Designing a minibinder against Staphylococcus ComK

The target was competence protein ComK, from Staphylococcus.

Target sequence: MLDKNQLLYVMTQPDLERLTRCEFVSHSYLYPGSLNKVLNYLISSSRLDIKHQIATSKNLLHINKLVPIYVNQHLTLFPIKQQRAPLQIYINAHQIRGLTSKGSRTLIYFSARKQLLVDEGYTLIRKKWLESLSLATFYNQDIEL

Starting minibinder: NKKEELKKFIQEIVKAIIKNLGNSRALLKAMLEKLKEKFKGDKEISDFAKEKLKKVPNASEEEIDEYIVQLFIFLEEQIEKQ

Predicted structure:
């Protein structure tokens, strides 16, 4: 899990309690811990004040929930389920190459020809994708919005 | 300098995306035409814009979203070259 810049997504495992699937460009890893522990590990490597970032991101994007988390120029994670949902997934916007609508679901194409089918519609996923990249540009290029 | 002009340009794109998430095709076309004109003296940038502009009329809405992301990636790469 040391090469976080190759991370595609992290997700809860419904049948494997206290395990988190971490999918990378080249491999998969089952972390022996909660998704929140993985997120905290990734965020702790950031130089940014997370509380301030979350507040800034809500204002910049005009959103109140499903707030993307910027970590670095290669890693911006967005959720697609509300925090209270029992199953969670965070997706690295920088690794998405395309999206295909599959009715009420979305097929996400990543680098390295990996794919993920999610139980959320195309409109939501594209919104989070574009919001996440916009947020990353704000931090990467130090621009004013 | 070109770096600052590119930063101002990507800032315009970010603002437009946040404001107008529902009209991707018109946004992409407008941004690519601006890019072509504003950086017409830069062959790599103007060729990128011309190439994508040729594809916009026949692209699906899903492809338009991919092209917007490719534009972000391209602009960040151009900024880093400066």
């Amino acid at each position: 899990m040391l090469d976080k810049n190759q991370l595609l997504y992290v997700m809860t495992q419904p049948d494997l309690e206290r395990l988190t699937r971490c999918e990378f460009v080249s491999h998969s890893y089952l972390y022996p811990g909660s998704l929140n522990k993985v997120l905290n590990y990734l965020i702790s490597s950031s130089r940014l004040d997370i509380k301030h970032q979350i507040a800034t991101s809500k204002n910049l994007l005009h959103i109140n929930k499903l707030v993307p988390i910027y970590v670095n120029q290669h890693l911006t994670l967005f959720p697609i389920k509300q925090q209270r949902a029992p199953l969670q997934i965070y997706i690295n916007a920088h690794q998405i190459r395309g999206l295909t609508s599959k009715g009420s679901r979305t097929l996400i194409y990543f680098s390295a020809r990996k794919q993920l089918l999610v139980d959320e519609g195309y409109t939501l996923i594209r919104k989070k994708w574009l919001e996440s990249l916009s947020l990353a540009t704000f931090y990467n290029q130090d621009i004013e919005l | 300098n070109k770096k600052e002009e590119l930063k101002k340009f990507i800032q315009e794109i970010v603002k437009a995306i946040i404001k107008n998430l529902g009209n991707s095709r018109a946004l992409l076309k407008a941004m690519l035409e601006k890019l072509k004109e504003k950086f017409k003296g830069d062959k790599e940038i103007s060729d990128f814009a011309k190439e994508k502009l040729k594809k916009v009329p026949n692209a699906s809405e899903e492809e338009i979203d991919e092209y917007i992301v490719q534009l972000f990636i391209f602009l960040e790469e151009q900024i880093e070259k400066q």

All structures and binding outcomes described here were computed rather than measured.

1. D65E+E66Q+E76L was predicted to weaken binding sharply. In the starting design, the binder's fourth helix used Asp65 to hydrogen-bond to the target's Tyr122 and form a salt bridge with Arg126. The longer Glu65 kept the salt bridge but lost the hydrogen bond. Gln66 bonded to the backbone of target Leu99, while Leu76 gave up a hydrogen bond to Thr137 and lay against Leu133. The whole binder also sat differently, making individual effects hard to separate. The starting design remained the parent.

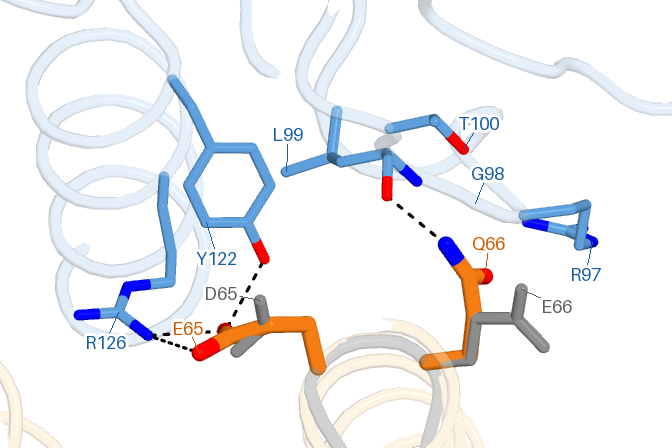
D65E and E66Q near target Leu99, Tyr122 and Arg126, with the old binder laid onto the new pose, old side chains in gray, new ones in orange and target residues in blue. These views use one predicted model apiece and draw its polar contacts as dashes; some don't hold up in repeat predictions, and the text doesn't count them.

2. I17Q+I18A+F72P brought a large predicted loss, and the binder could no longer be placed reliably. In the parent, Ile18 rested against the target's Leu60 and Leu61, while Ile17 and Phe72 only grazed the surface around Ser134. The changes stripped away hydrophobic bulk, and proline, which lacks a backbone amide hydrogen, may also have disrupted the fourth helix.

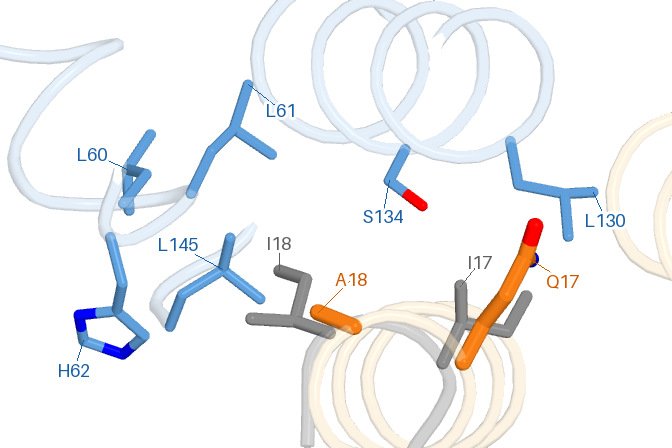
I18A and I17Q laid onto the parent's pose, near target Leu60, Leu61, Leu130 and Ser134.

3. With K7H+K15E+D65Y, predicted affinity decreased steeply, and no dependable complex emerged. The binder's Lys7 had made little contact, and Lys15 had lain against the target's terminal Leu145. Tyrosine at position 65 could not supply the negative charge that had paired with target Arg126, a plausible cost, although the charge reversal at position 15 could also have mattered.

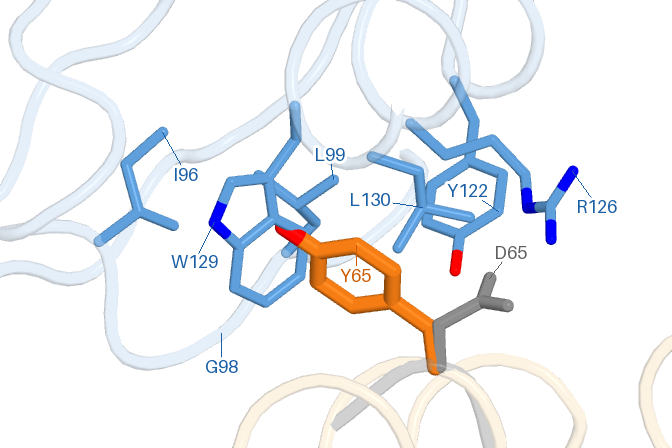
D65Y laid onto the parent's pose, near target Tyr122, Arg126 and Trp129.

4. Q11V+E61D+E66V was predicted to strengthen binding. The binder's Gln11 had touched the target's Ile143 and Glu144, bonding to the latter's backbone; Val11 instead met Phe138, a suitable partner for a nonpolar side chain. Binder Val14 also moved from Thr137, Ile143 and Leu145 toward Phe138, Ile18 reached target His62, and Lys7 bonded to the backbone of Gln141. Asp61, like the glutamate before it, only brushed Tyr122. Val66 sat loosely by Arg97, Gly98 and Trp129, where shedding a charge may have helped. No single change could be credited, and all three passed into the new parent.

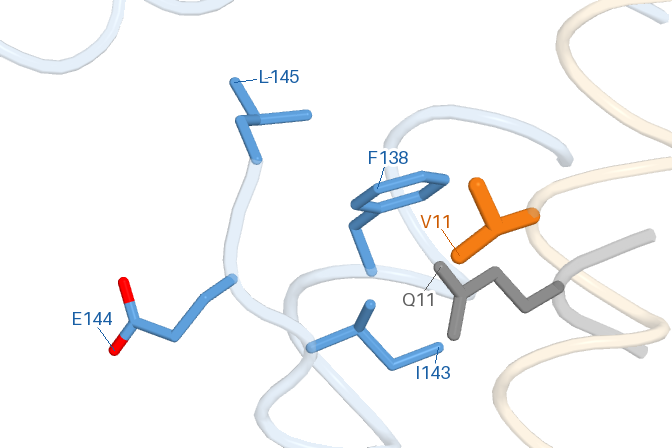
Q11V beside target Phe138, Ile143, Glu144 and Leu145.

5. The modelled interaction got much weaker with I17M+D61N+E62D, leaving the binder's position uncertain. In the parent, Ile17 lay against the target's Leu130, and Glu62 touched Thr100 and Tyr122 while bonding to the backbone of Ser101. Flexible methionine may have suited Leu130 less well than branched isoleucine, but the old contacts did not settle which change did the harm.

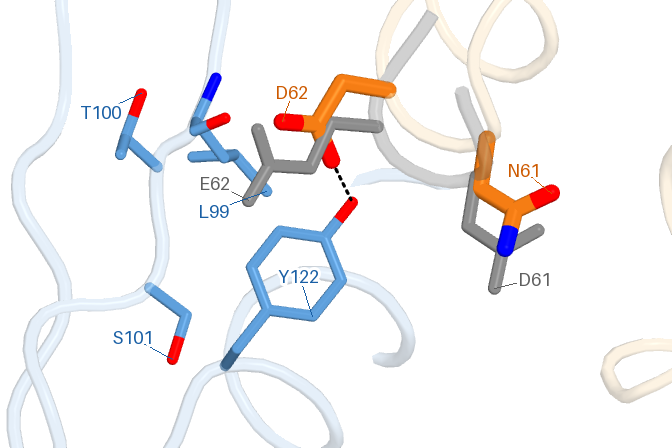
E62D and D61N near target Thr100, Ser101 and Tyr122.

6. E62L+I68M+V69F was predicted to bind far more weakly, with no trustworthy placement on the target. Leucine removed the binder's polar group at position 62, and methionine replaced an Ile68 that had only skimmed target Leu130. Val69 had already been in contact with the target's Trp129 and Leu133, so a phenyl ring there may have been too bulky.

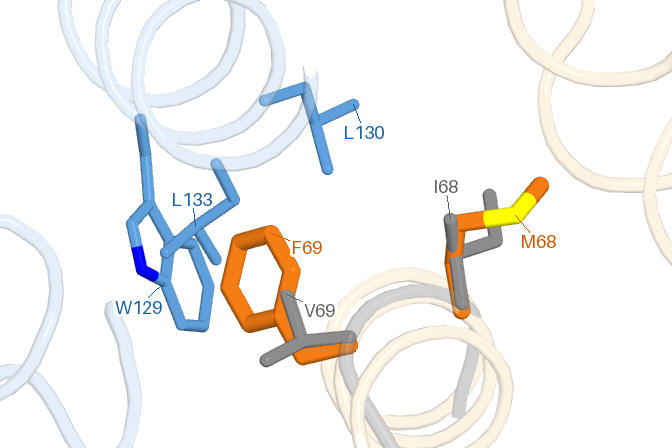
V69F and I68M laid onto the parent's pose, near target Trp129, Leu130 and Leu133.

7. For V14T+I17S+V69I, the predicted loss was again large, and the binding arrangement was unresolved. The binder's Val14 had faced target Ser134 and Phe138, and Ile17 had faced Leu130. Both changes put hydroxyl groups into largely nonpolar contacts, which was probably costly. Isoleucine also added bulk at position 69, beside the target's Trp129.

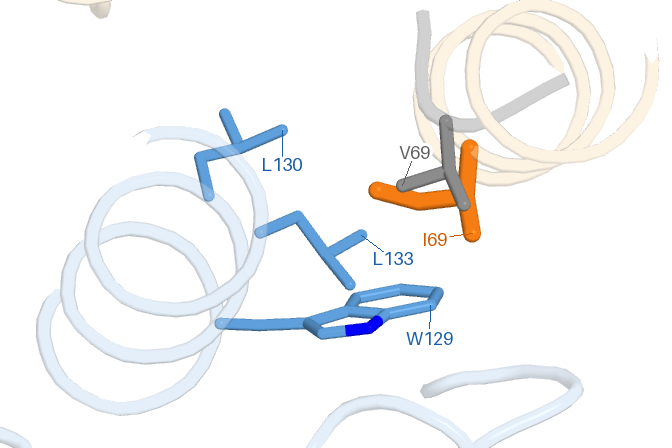
V69I near target Trp129, Leu130 and Leu133.

8. I10L+S24W+D65Q greatly decreased predicted affinity and gave no convincing complex. The parent had held the target's Arg126 with a hydrogen bond from Ser24 and a salt bridge from Asp65. Bulky tryptophan and neutral glutamine probably undermined both together. Leucine also reshaped the side chain at binder position 10, which had rested on target Thr137.

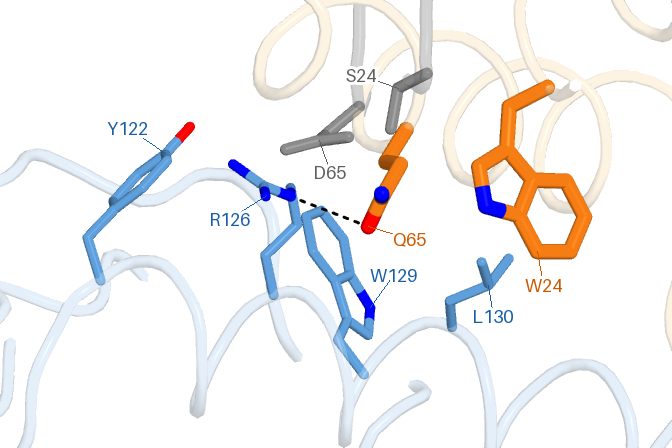
D65Q and S24W near target Tyr122, Arg126 and Trp129.

9. E62D+F72Y+I79V was predicted to weaken binding substantially. The binder's shorter Asp62 lost Thr100 and the Ser101 backbone on the target's strand, bonding to Tyr122 instead. Tyr72 kept phenylalanine's contact with target Ser134, added a hydrogen bond to it and touched Leu133. Val79 still met Gln141, while binder Ile18 lost target His62. These contacts did not readily explain so large a loss, and the new hydrogen bonds did not prevent it.

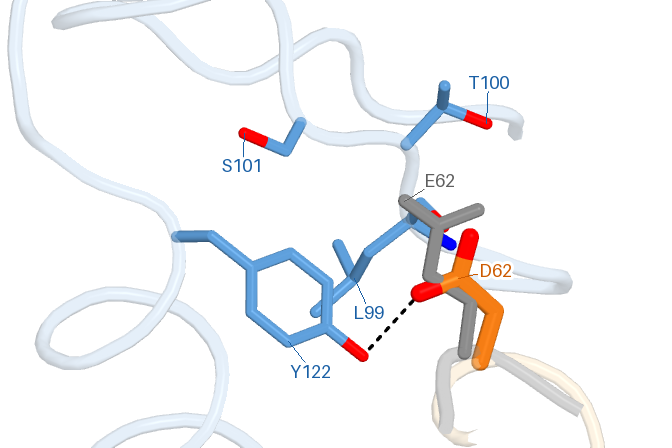
E62D beside target Thr100, Ser101 and Tyr122.

10. With L21I+D61A+D65E, the modelled interaction became far weaker, and the binder found no reliable position. Leu21, in a binder loop, had touched the target's Lys127 and bonded through its own backbone to Arg126, whereas Asp61 had been peripheral. Glu65 preserved the charge, as in variant 1, so the repeated loss hinted that the shorter reach of aspartate mattered near Tyr122 and Arg126.

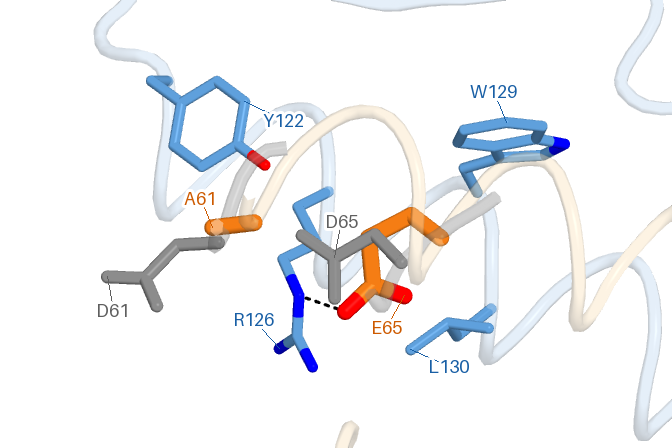
D65E and D61A near target Tyr122 and Arg126.

11. V66W+V69D+E76T produced a large predicted loss, without a credible model of the complex. Aspartate put a charge where the binder's Val69 had met the target's hydrophobic Trp129 and Leu133, and tryptophan added considerable bulk next to it. Threonine was probably too short to reproduce the hydrogen bonds from Glu76 to target Thr137 and Asn140. Any of these could have contributed.

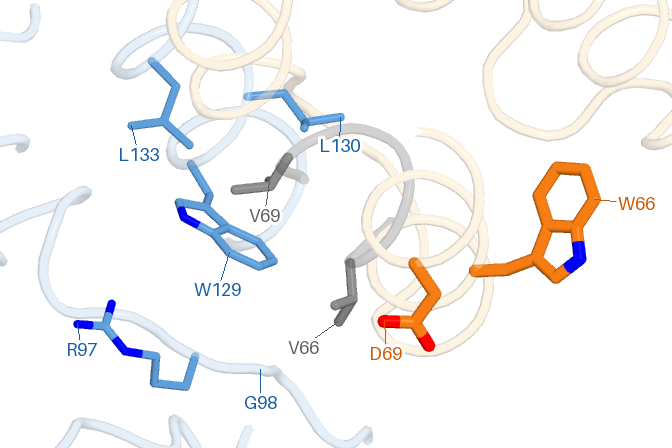
V69D and V66W laid onto the parent's pose, near target Gly98, Trp129 and Leu133.

12. I10A+I18L+V66E was predicted to bind much more weakly. The binder's Ala10 retained only a faint contact with target Thr137. Leu18 kept the target's Leu61 but exchanged His62 for Glu131 and Ser134, and Glu66 returned a charge to the surface by Gly98. Elsewhere, binder Val14 regained Thr137, but Lys7 lost its bond to Gln141, and Glu76 lost both its bond to Thr137 and its contact with Gln141. The restored charge and loosened polar contacts were possible causes.

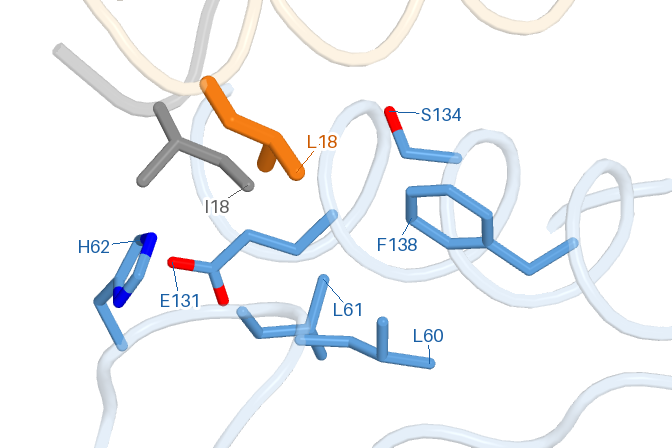
I18L among target Leu61, His62, Glu131 and Ser134.

13. With V14A+E51D+V69A, predicted affinity increased. The binder's Ala14 kept valine's contacts with target Ser134 and Phe138, added Thr137 and formed a backbone hydrogen bond to Ser134. Ala69 kept Trp129 but let go of Leu133, and position 51 had no lasting target contact before or after. Binder Ile10 and Val11 now met Gln141, and Lys15 met Phe138, although the Lys7 bond to Gln141 and the contacts of Val11 with Phe138 and Ile18 with target His62 disappeared. The smaller side chains may have let the helices settle closer to the target. All three changes were carried into the new parent.

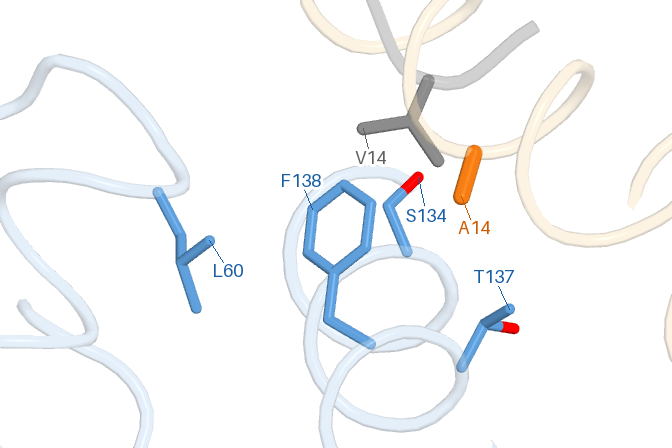
V14A against target Ser134, Thr137 and Phe138.

14. I10A+L27M+V66T left predicted affinity essentially unchanged. The binder's Ala10 lost Gln141 and only skimmed Thr137 on the target, while Glu76 gained a possibly compensating hydrogen bond to Gln141. Thr66 sat as loosely as valine by target Arg97, Gly98 and Trp129, and position 27 stayed clear of the interface. The parent was kept.

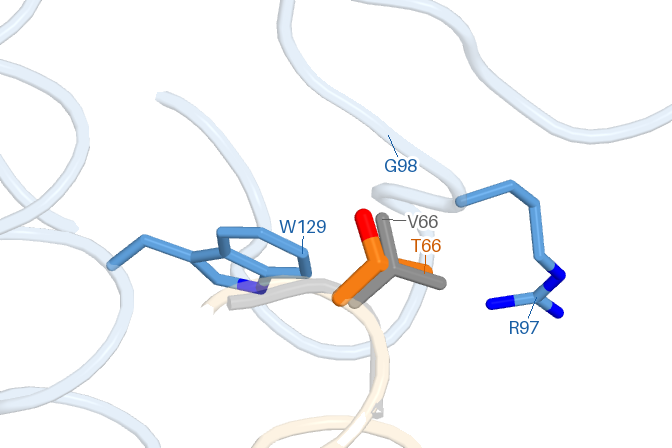
V66T near target Arg97, Gly98 and Trp129.

15. I10A+V11I+I18L was predicted to bind about as tightly as the parent, which was retained. The binder's Ala10 again withdrew from the target, while Glu76 bonded to Gln141 and touched Asn140. Ile11 met target Gln141 and Ile143, just as valine had, and Leu18 added Phe138 to isoleucine's contacts with Leu61, Glu131 and Ser134. Tolerance of I10A and I18L here cast suspicion on V66E in variant 12, although the parents differed.

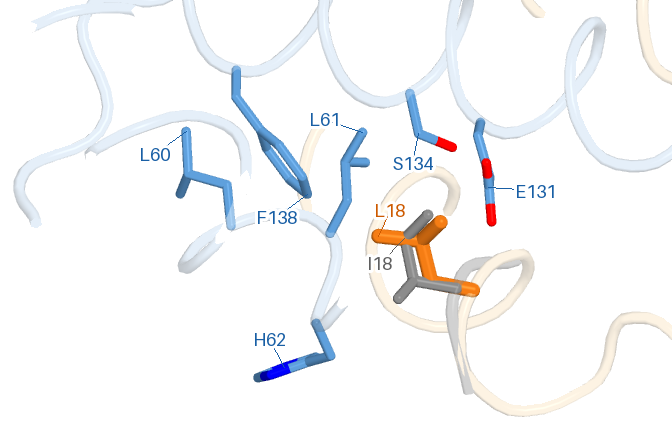
I18L among target Leu61, Glu131, Ser134 and Phe138.

16. With L21V+E62A+E80Q, the modelled interaction stayed about as strong, and the parent stood. The binder's Val21 lost target Glu131 but kept Lys127, Leu130 and the backbone bond to Arg126. Position 80 only grazed Gln73 either way. Ala62 gave up Thr100 and the bond to Ser101, suggesting that these target contacts were dispensable here and were unlikely by themselves to explain the losses in variants 5, 6 and 9.

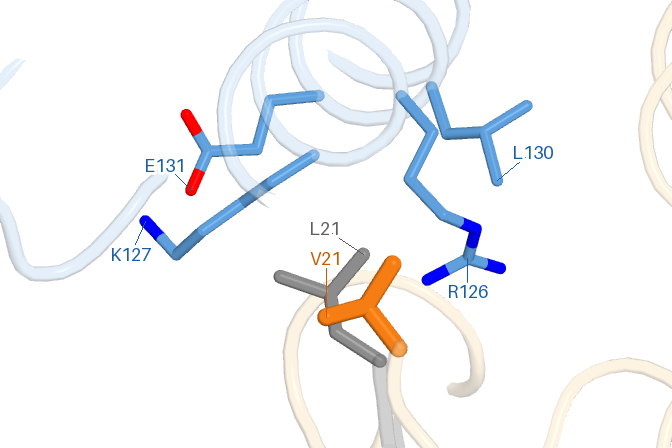
L21V beside target Arg126, Lys127, Leu130 and Glu131.

The best design overall was variant 13, carrying Q11V+V14A+E51D+E61D+E66V+V69A. Its interface was modelled with confidence, and it was predicted to bind more tightly than the starting design.

Final sequence: NKKEELKKFIVEIAKAIIKNLGNSRALLKAMLEKLKEKFKGDKEISDFAKDKLKKVPNASDEEIDVYIAQLFIFLEEQIEKQ

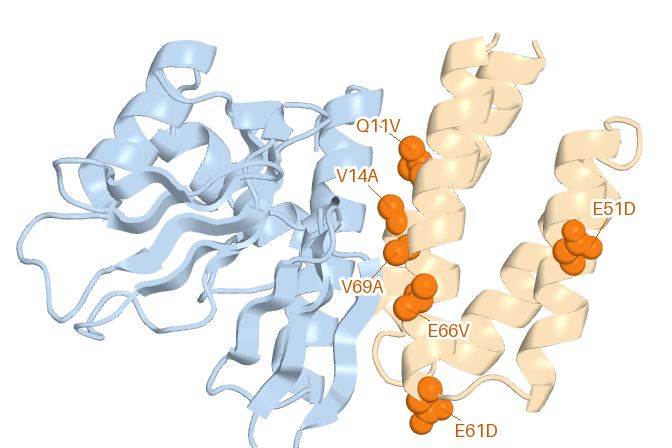
The final complex, with the target in pale blue, the binder in pale orange and side chains that differ from the start as orange spheres.

What did ComK want from a binder? The predictions favored the first and fourth helices lying along the target's helical surface from Tyr122 to Gln141. At one end, they favored Asp65 pairing with Arg126 and bonding to Tyr122, supported by Ser24 and the backbone of position 21. Every variant that replaced Asp65, even with glutamate, had a large predicted loss, though always alongside other changes.

Along the middle, the predictions favored small nonpolar residues: alanine at binder position 14, against target Ser134, Thr137 and Phe138, and at 69, against Trp129. Around them, they favored hydrophobic side chains, with Ile17 and Ile68 on target Leu130, isoleucine or leucine at 18 on Leu61, Phe72 on Leu133 and Ser134, and valine or isoleucine at 11 near Ile143. Valine or threonine suited position 66, and Glu76 seemed worth keeping near the target's polar Thr137, Asn140 and Gln141. Positions 10, 21 and 62 accepted smaller residues in the best design.

The predictions argued against crowding Arg126, adding bulk or charge at binder position 69, putting glutamate or tryptophan at 66, making 14 or 17 polar, and placing proline in the fourth helix. Because no change was tested alone, each of these preferences remained an inference.